# Minibinder interface with an ArsR family regulator

The target is an ArsR family DNA-binding transcriptional regulator from Thermomonosporaceae.

Target sequence: MTESTTEPAGGPVDAACGPDDGAAECGPAAVQLGPGAREFLKALASEQRQQMLELFAGGIELTVGTVAERLGIAQPTASQQLALLRRVGLLTSRKDGKQVHYRIDATAVERSLSELQNYLRTCCPPERR

Starting binder sequence: MKKISEKILEKLWSILEFIERHKIPKELKEALYFLIDILFKVFRSKGDKEEFKKELEKARKKE

The predicted pose of the binder on its target:
């Protein structure tokens, strides 16, 4: 049949959402926080994890047991929370004999902050005022 | 070059300035303020503590 296959396969190159019309679909494939960066922010939204991070102020190392005692939580819970903070790049661990010690991972924190900055610059335009 | 802690503090300052110059959703802004406050407490140097604390309090009060 003589159907027109001349359909504009591209056409929708209107990637510039622009605030000119309040288009909701800004940005081609809106830059999303990577799973690590999103979890990084979520990890800090918990008061318990905030209190946990404050224990490491000054760059000290603490064992899972010490963290559990300081926060008044079960050791399995502390272990789970510390592992979460390590996974999102706030803490690092090392084995010292039979114990695992945690401390702030400054290098990973710096990297996560850079990723967050990139997200903010891409996702959040400057104010118009 | 610079200590990693100094680089982190510089990034925290930059993010704080970003929040003041851009429209950011409330939940994200609150999360960013918590992030900045906690990380500054962790990485602060004695000399920077008072200056950063004042700027952070000022930024949070503008909310």
């Amino acid at each position: 049949m003589t159907e027109s296959t001349t359909e504009p396969a591209g056409g929708p190159v209107d990637a510039a959402c622009g605030p000119d019309d309040g288009a909701a679909e800004c940005g081609p494939a809106a830059v999303q926080l990577g799973p690590g960066a999103r979890e990084f922010l979520k990890a800090l939204a918990s008061e318990q994890r905030q209190q946990m991070l404050e224990l490491f102020a000054g760059g000290i190392e603490l064992t899972v047991g010490t963290v559990a005692e300081r926060l008044g939580i079960a050791q399995p819970t502390a272990s789970q929370q510390l592992a979460l903070l390590r996974r999102v790049g706030l803490l690092t661990s090392r084995k010292d004999g039979k114990q695992v010690h945690y401390r702030i991972d400054a290098t990973a924190v710096e990297r996560s902050l850079s990723e967050l900055q990139n997200y903010l610059r891409t996702c959040c335009p400057p104010e118009r005022r | 070059m610079k200590k990693i802690s100094e680089k982190i503090l510089e990034k925290l300052w930059s993010i704080l300035e970003f929040i003041e110059r851009h429209k950011i959703p409330k939940e994200l802004k609150e999360a960013l303020y918590f992030l900045i406050d906690i990380l500054f407490k962790v990485f602060r140097s004695k000399g920077d503590k008072e200056e950063f604390k004042k700027e952070l309090e000022k930024a949070r009060k503008k909310e």

All structures, and all gains, losses and ties in binding, are computational estimates rather than measurements.

## Helix ends and the central face

In step 1, the F18M/I24V variant's predicted affinity stayed about level with the reference (the best design so far, here the starting binder). In binder helix 1, M18 kept F18's packing on target L120 and R121 but traded C124 for Q117. In the following loop, V24 lost I24's contact with target C124, which binder H22 picked up. Neither mutation was kept.

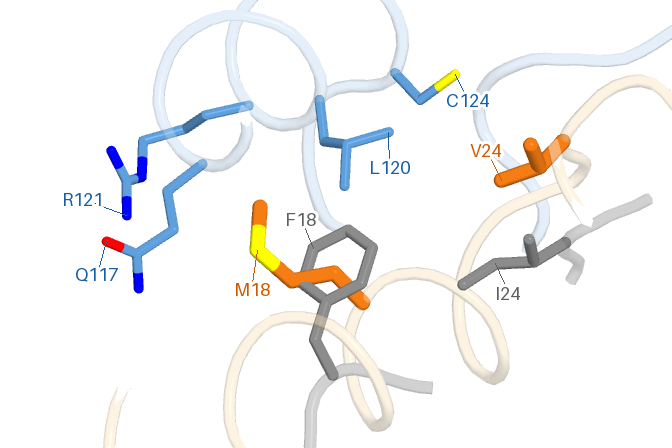
F18M/I24V near target Q117, L120, R121 and C124, with old side chains gray, new ones orange and target residues blue. In every panel, a dashed line is a polar contact in that particular model; the text counts only contacts that most of the models share.

Step 2, F34I in helix 2, was predicted to make the binder more potent and became the reference. Both side chains only grazed target L44 and Q50, so the contacts did not explain the gain.

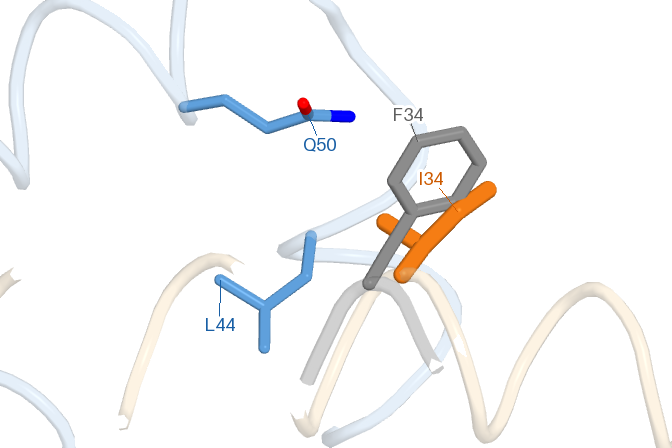
F34I beside target L44 and Q50.

For step 3, I38V/L39R in helix 2, much weaker binding was computed. I38 had rested on target L44, Q50, L53 and E54, and L39 on L113; the variant could not be placed reliably. Burying arginine's charge among hydrophobic residues was a plausible cause, though the smaller valine may have contributed.

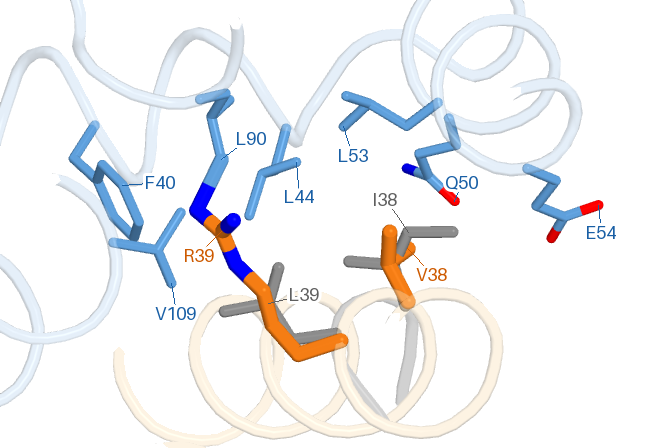
I38V/L39R with target F40, L44, Q50, L53 and V109.

In step 4, the I8F/K23L variant's modelled affinity fell sharply, again without a trustworthy binding geometry. I8 in helix 1 had fitted against target A106, V109 and E110, whereas loop residue K23 only brushed C124. That suggested crowding by the ring at position 8 as the likelier problem.

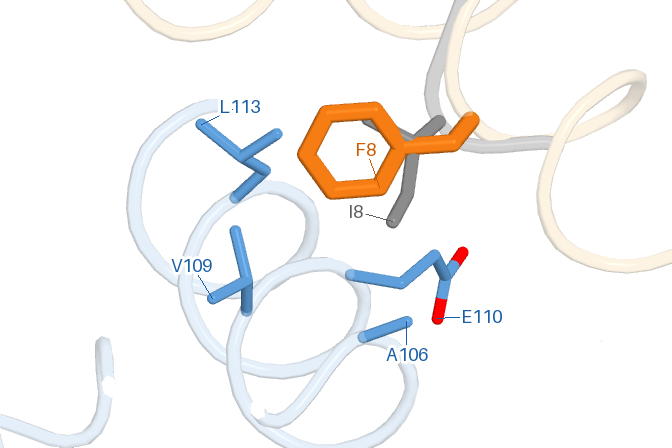
I8F facing target A106, V109, E110 and L113.

## Helix 1 and the connecting loop

Step 5, I4Q, left the binder's expected potency about the same and was not kept. Glutamine still packed on target A106 and T107 and added hydrogen bonds to T107 and E110. Binder K7 settled against E110, but K11 lost its salt bridge to it, so gains and losses may have cancelled.

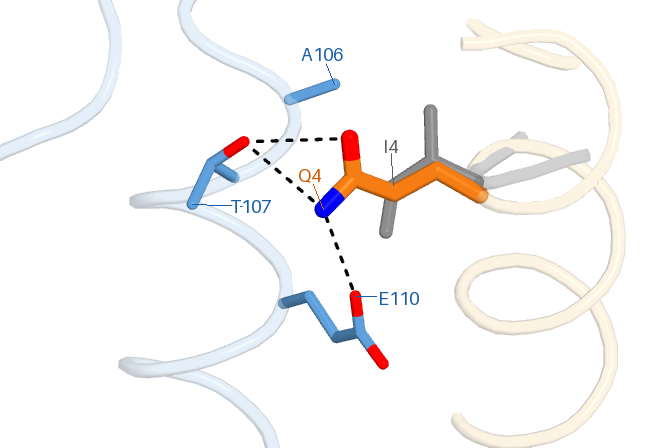
I4Q near target A106, T107 and E110.

Tighter binding was computed for step 6, K7R/I24V, and both mutations entered the reference. K7 had hardly reached target E110; R7 packed against it and took over the salt bridge from binder K11. V24 retained the contact with target C124, binder H22 joined it, and K23 gained a backbone hydrogen bond to target P125. Arginine's long reach and broad charged tip offered one explanation, but neither mutation was tested alone.

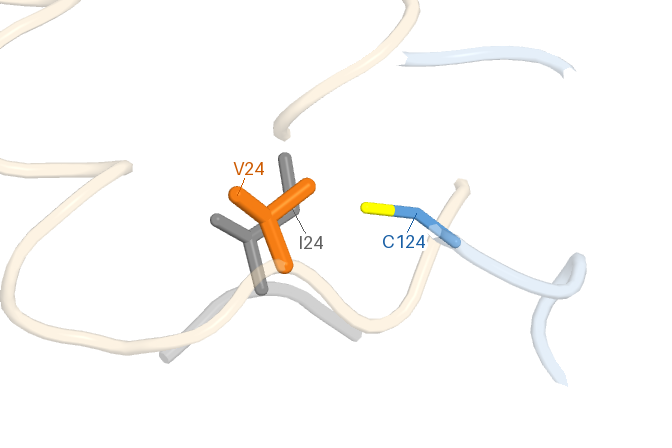
I24V beside target C124.

In step 7, the L12I/F18W variant's predicted affinity decreased. I12 nearly lost L12's packing on target L113. W18 added target P125 to F18's contacts, but binder R21 and K23 lost their backbone hydrogen bonds to target E127 and P125. The larger ring may have displaced the loop, and isoleucine may have fitted less well.

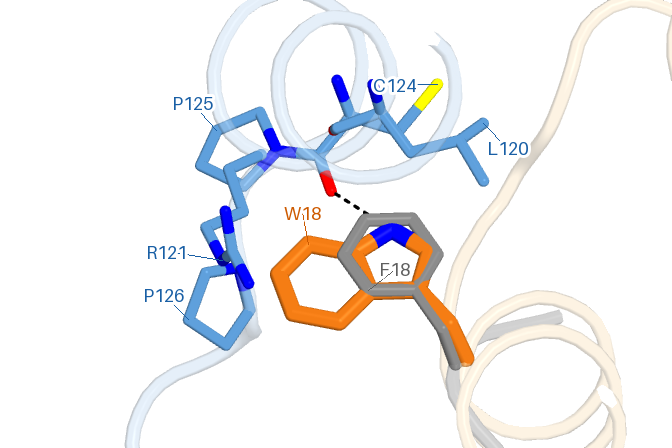
F18W with target L120, R121, C124, P125 and P126.

## The hydrophobic face of the two helices

Step 8, L35F/L39D, was expected to make the binder less potent. F35 kept L35's contacts with target F40, L41 and L44 and added L113 and L116. D39 gave up L39's packing on target F40 and L113 and only skimmed V109. A carboxylate is poorly suited to so nonpolar a surface, although the bulkier F35 could also have been costly.

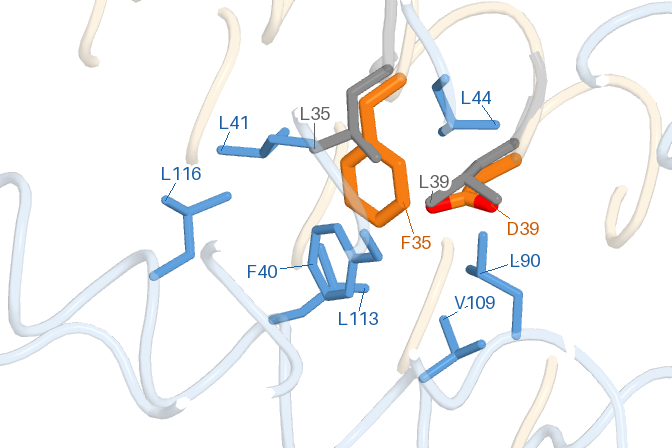
L35F/L39D among target F40, L41, L44, V109, L113 and L116.

Step 9, L12K/L39F, gave far weaker computed binding. K12 had no stable target contact where L12 had met L113. F39 added target L90 and V109 to L39's contacts, while binder F43 lost target A106. Charge at position 12, crowding at 39, or both may have disturbed the packing.

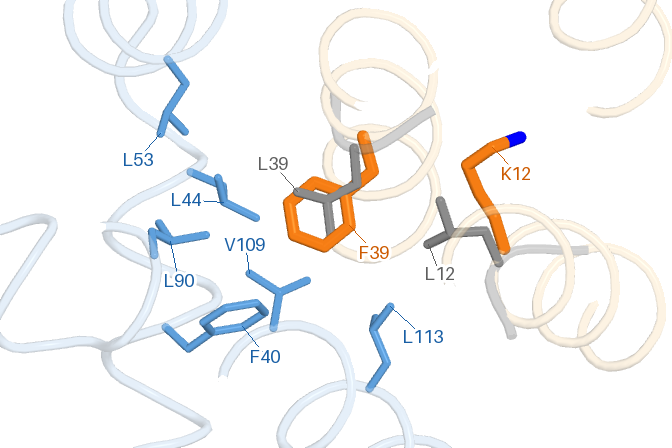
L12K/L39F near target F40, L90, V109 and L113.

In step 10, the R7S/L32M variant's modelled affinity dropped. S7 offered target E110 a hydrogen bond in place of R7's packing and salt bridge. In helix 2, M32 kept L32's contact with target L116 but exchanged L120 for L41. Either loss could have mattered.

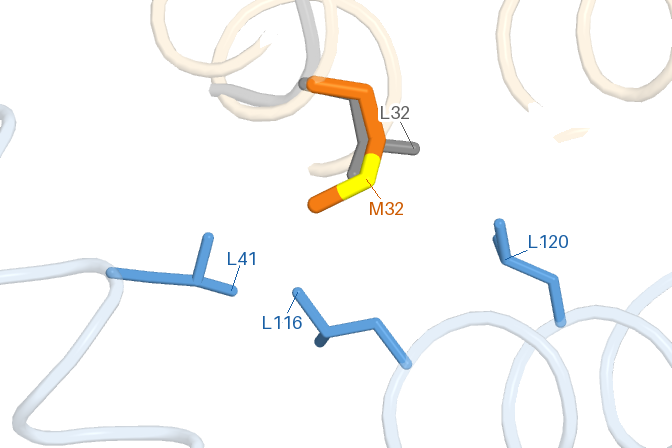
L32M with target L41, L116 and L120.

Step 11, L35K/F43N, was predicted to leave the binder far less potent. K35 still met target L41 and L44 but lost F40. N43 made no lasting contact where F43, late in helix 2, had covered target I104, A106 and V109. Binder R21 and K23 also lost their backbone hydrogen bonds to the target. Both mutations brought polar groups to hydrophobic sites, probably the source of the penalty.

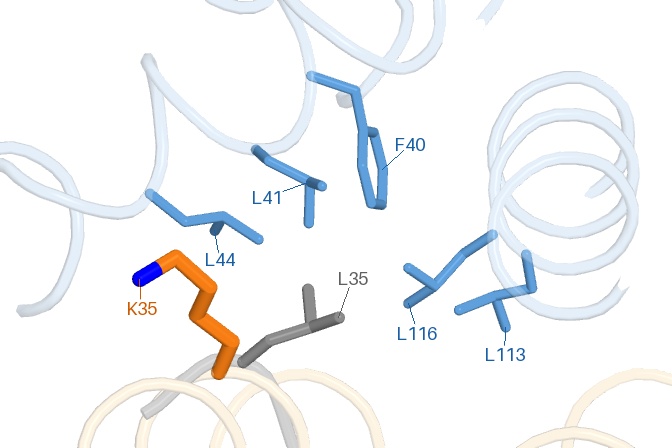
L35K facing target F40, L41, L44, L113 and L116.

## Helix 2 and nearby positions

For step 12, L35A/I38S, stronger binding was computed, and the pair joined the reference. Of L35's partners, A35 kept only target L44, and S38 merely grazed Q50 and L53, where I38 had packed. Binder L39 shifted from target L113 onto L44 and V109, while binder K41 lost its salt bridge to target E54. Smaller side chains may have let helix 2 seat better, but the contacts alone did not account for the gain.

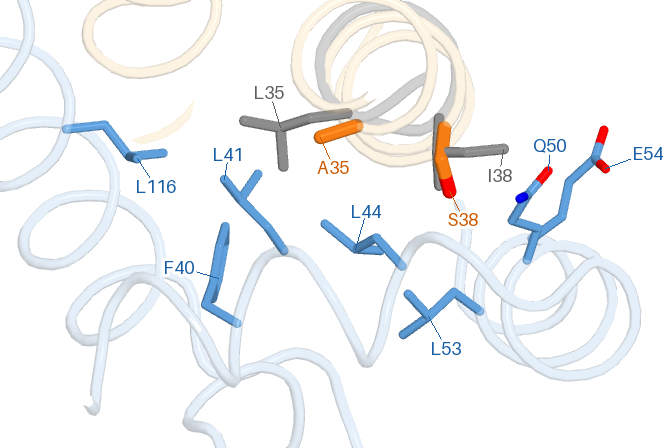
L35A/I38S with target F40, L41, L44, Q50, L53 and E54.

In step 13, the S38A variant's predicted affinity was essentially maintained, and serine stayed. Alanine likewise lay only lightly against target L44 and Q50, suggesting that the hydroxyl mattered little.

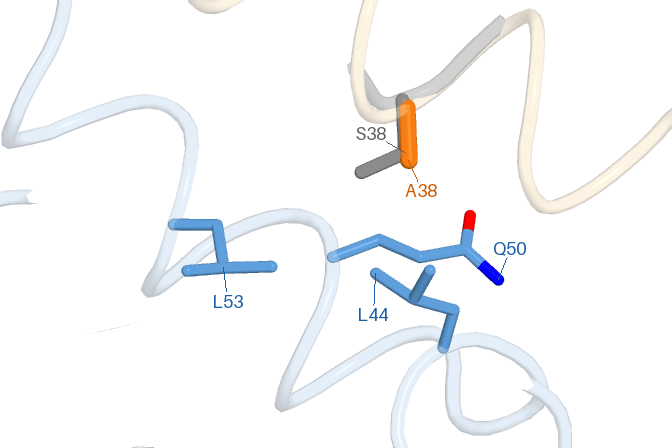
S38A beside target L44, Q50 and L53.

Step 14, A31Y, left the binder about equally potent in the model and was not adopted. A31 had scarcely touched target L41, whereas tyrosine packed on L41, K42 and A45. This edge evidently had room for a ring without rewarding it.

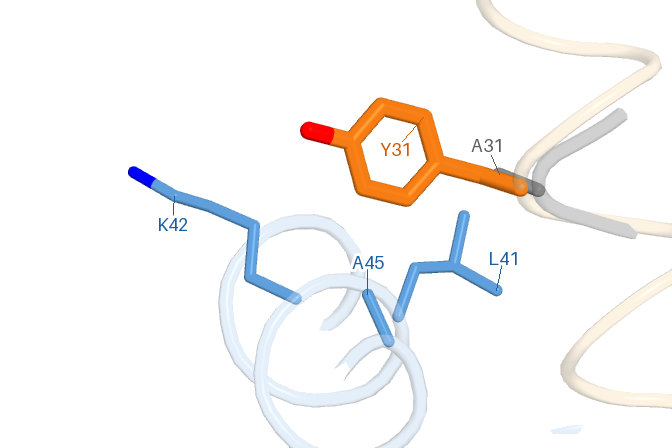
A31Y against target L41, K42 and A45.

Computed binding was largely unaltered in step 15, I19L/G47E, so the reference stood. Neither position 19 in helix 1 nor loop position 47 held a steady target contact before or after, consistent with the tie.

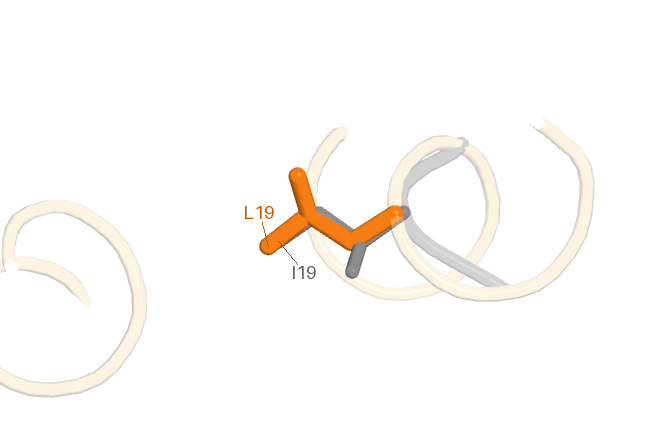
I19L, with no target residue close enough to draw.

## The flanks of both helices

In step 16, the I8Y variant's expected affinity fell steeply. Tyrosine lost I8's packing on target A106, V109 and E110 and only brushed L113. Binder R7 and K11 also lost packing on target E110 and Q117, respectively. Together with step 4, this suggested that an aromatic ring was too bulky here.

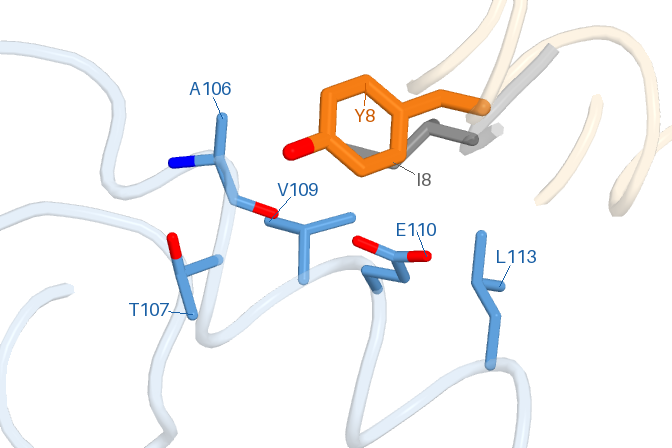
I8Y near target A106, V109, E110 and L113.

Step 17, A31V/I34M, lowered the binder's predicted potency. V31 packed on target L41 and M34 on A45, where their predecessors had made only glancing contact. The contacts gave no clear reason for the decline.

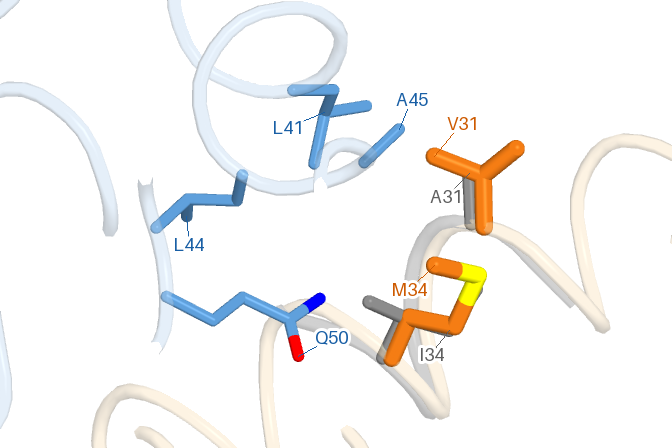
A31V/I34M with target L41, L44, A45 and Q50.

Weaker binding was computed for step 18, R7D. Aspartate lost R7's packing and salt bridge with target E110, and binder K11 resumed its own bridge without making up the difference. A short, like-charged side chain probably suited this glutamate poorly.

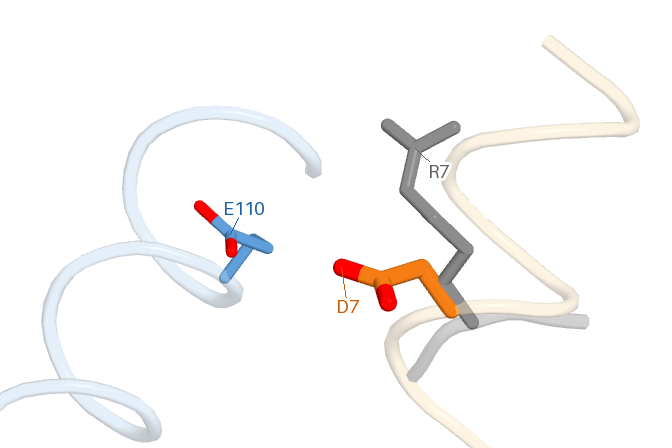
R7D beside target E110.

## What the predictions favor

The best design came from step 12, carried K7R/I24V/F34I/L35A/I38S, and was predicted to bind far better than the start, with a confidently modelled interface.

Final binder sequence: MKKISERILEKLWSILEFIERHKVPKELKEALYIAIDSLFKVFRSKGDKEEFKKELEKARKKE

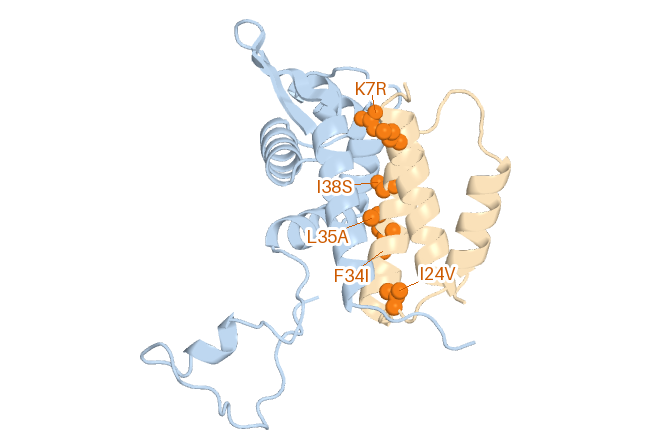
The final complex, with the target pale blue, the binder pale orange and side chains that differ from the start as orange spheres.

The predictions favored a hydrophobic binder face: I8 and F43 around target A106 and V109, L12 on L113, L39 on F40, L44 and V109, and L32 and F18 around L120. Position 8 did best as isoleucine, with aromatic replacements strongly disfavored. Every variant with a charged or polar residue at 12, 39 or 43 fared worse, though each carried a second mutation.

At the polar edge, the models preferred arginine at binder position 7 to pair with target E110, and disfavored aspartate. Binder K11 and S14 supplied hydrogen bonds to target Q117, while the R21 and K23 backbones held target E127 and P125.

Near target L44 and Q50, the predictions favored isoleucine at binder position 34 and small residues at 35 and 38 together, with serine or alanine serving at 38. Added bulk at 18, 31, 35 or 39 reached more target residues, yet none of those variants improved predicted binding.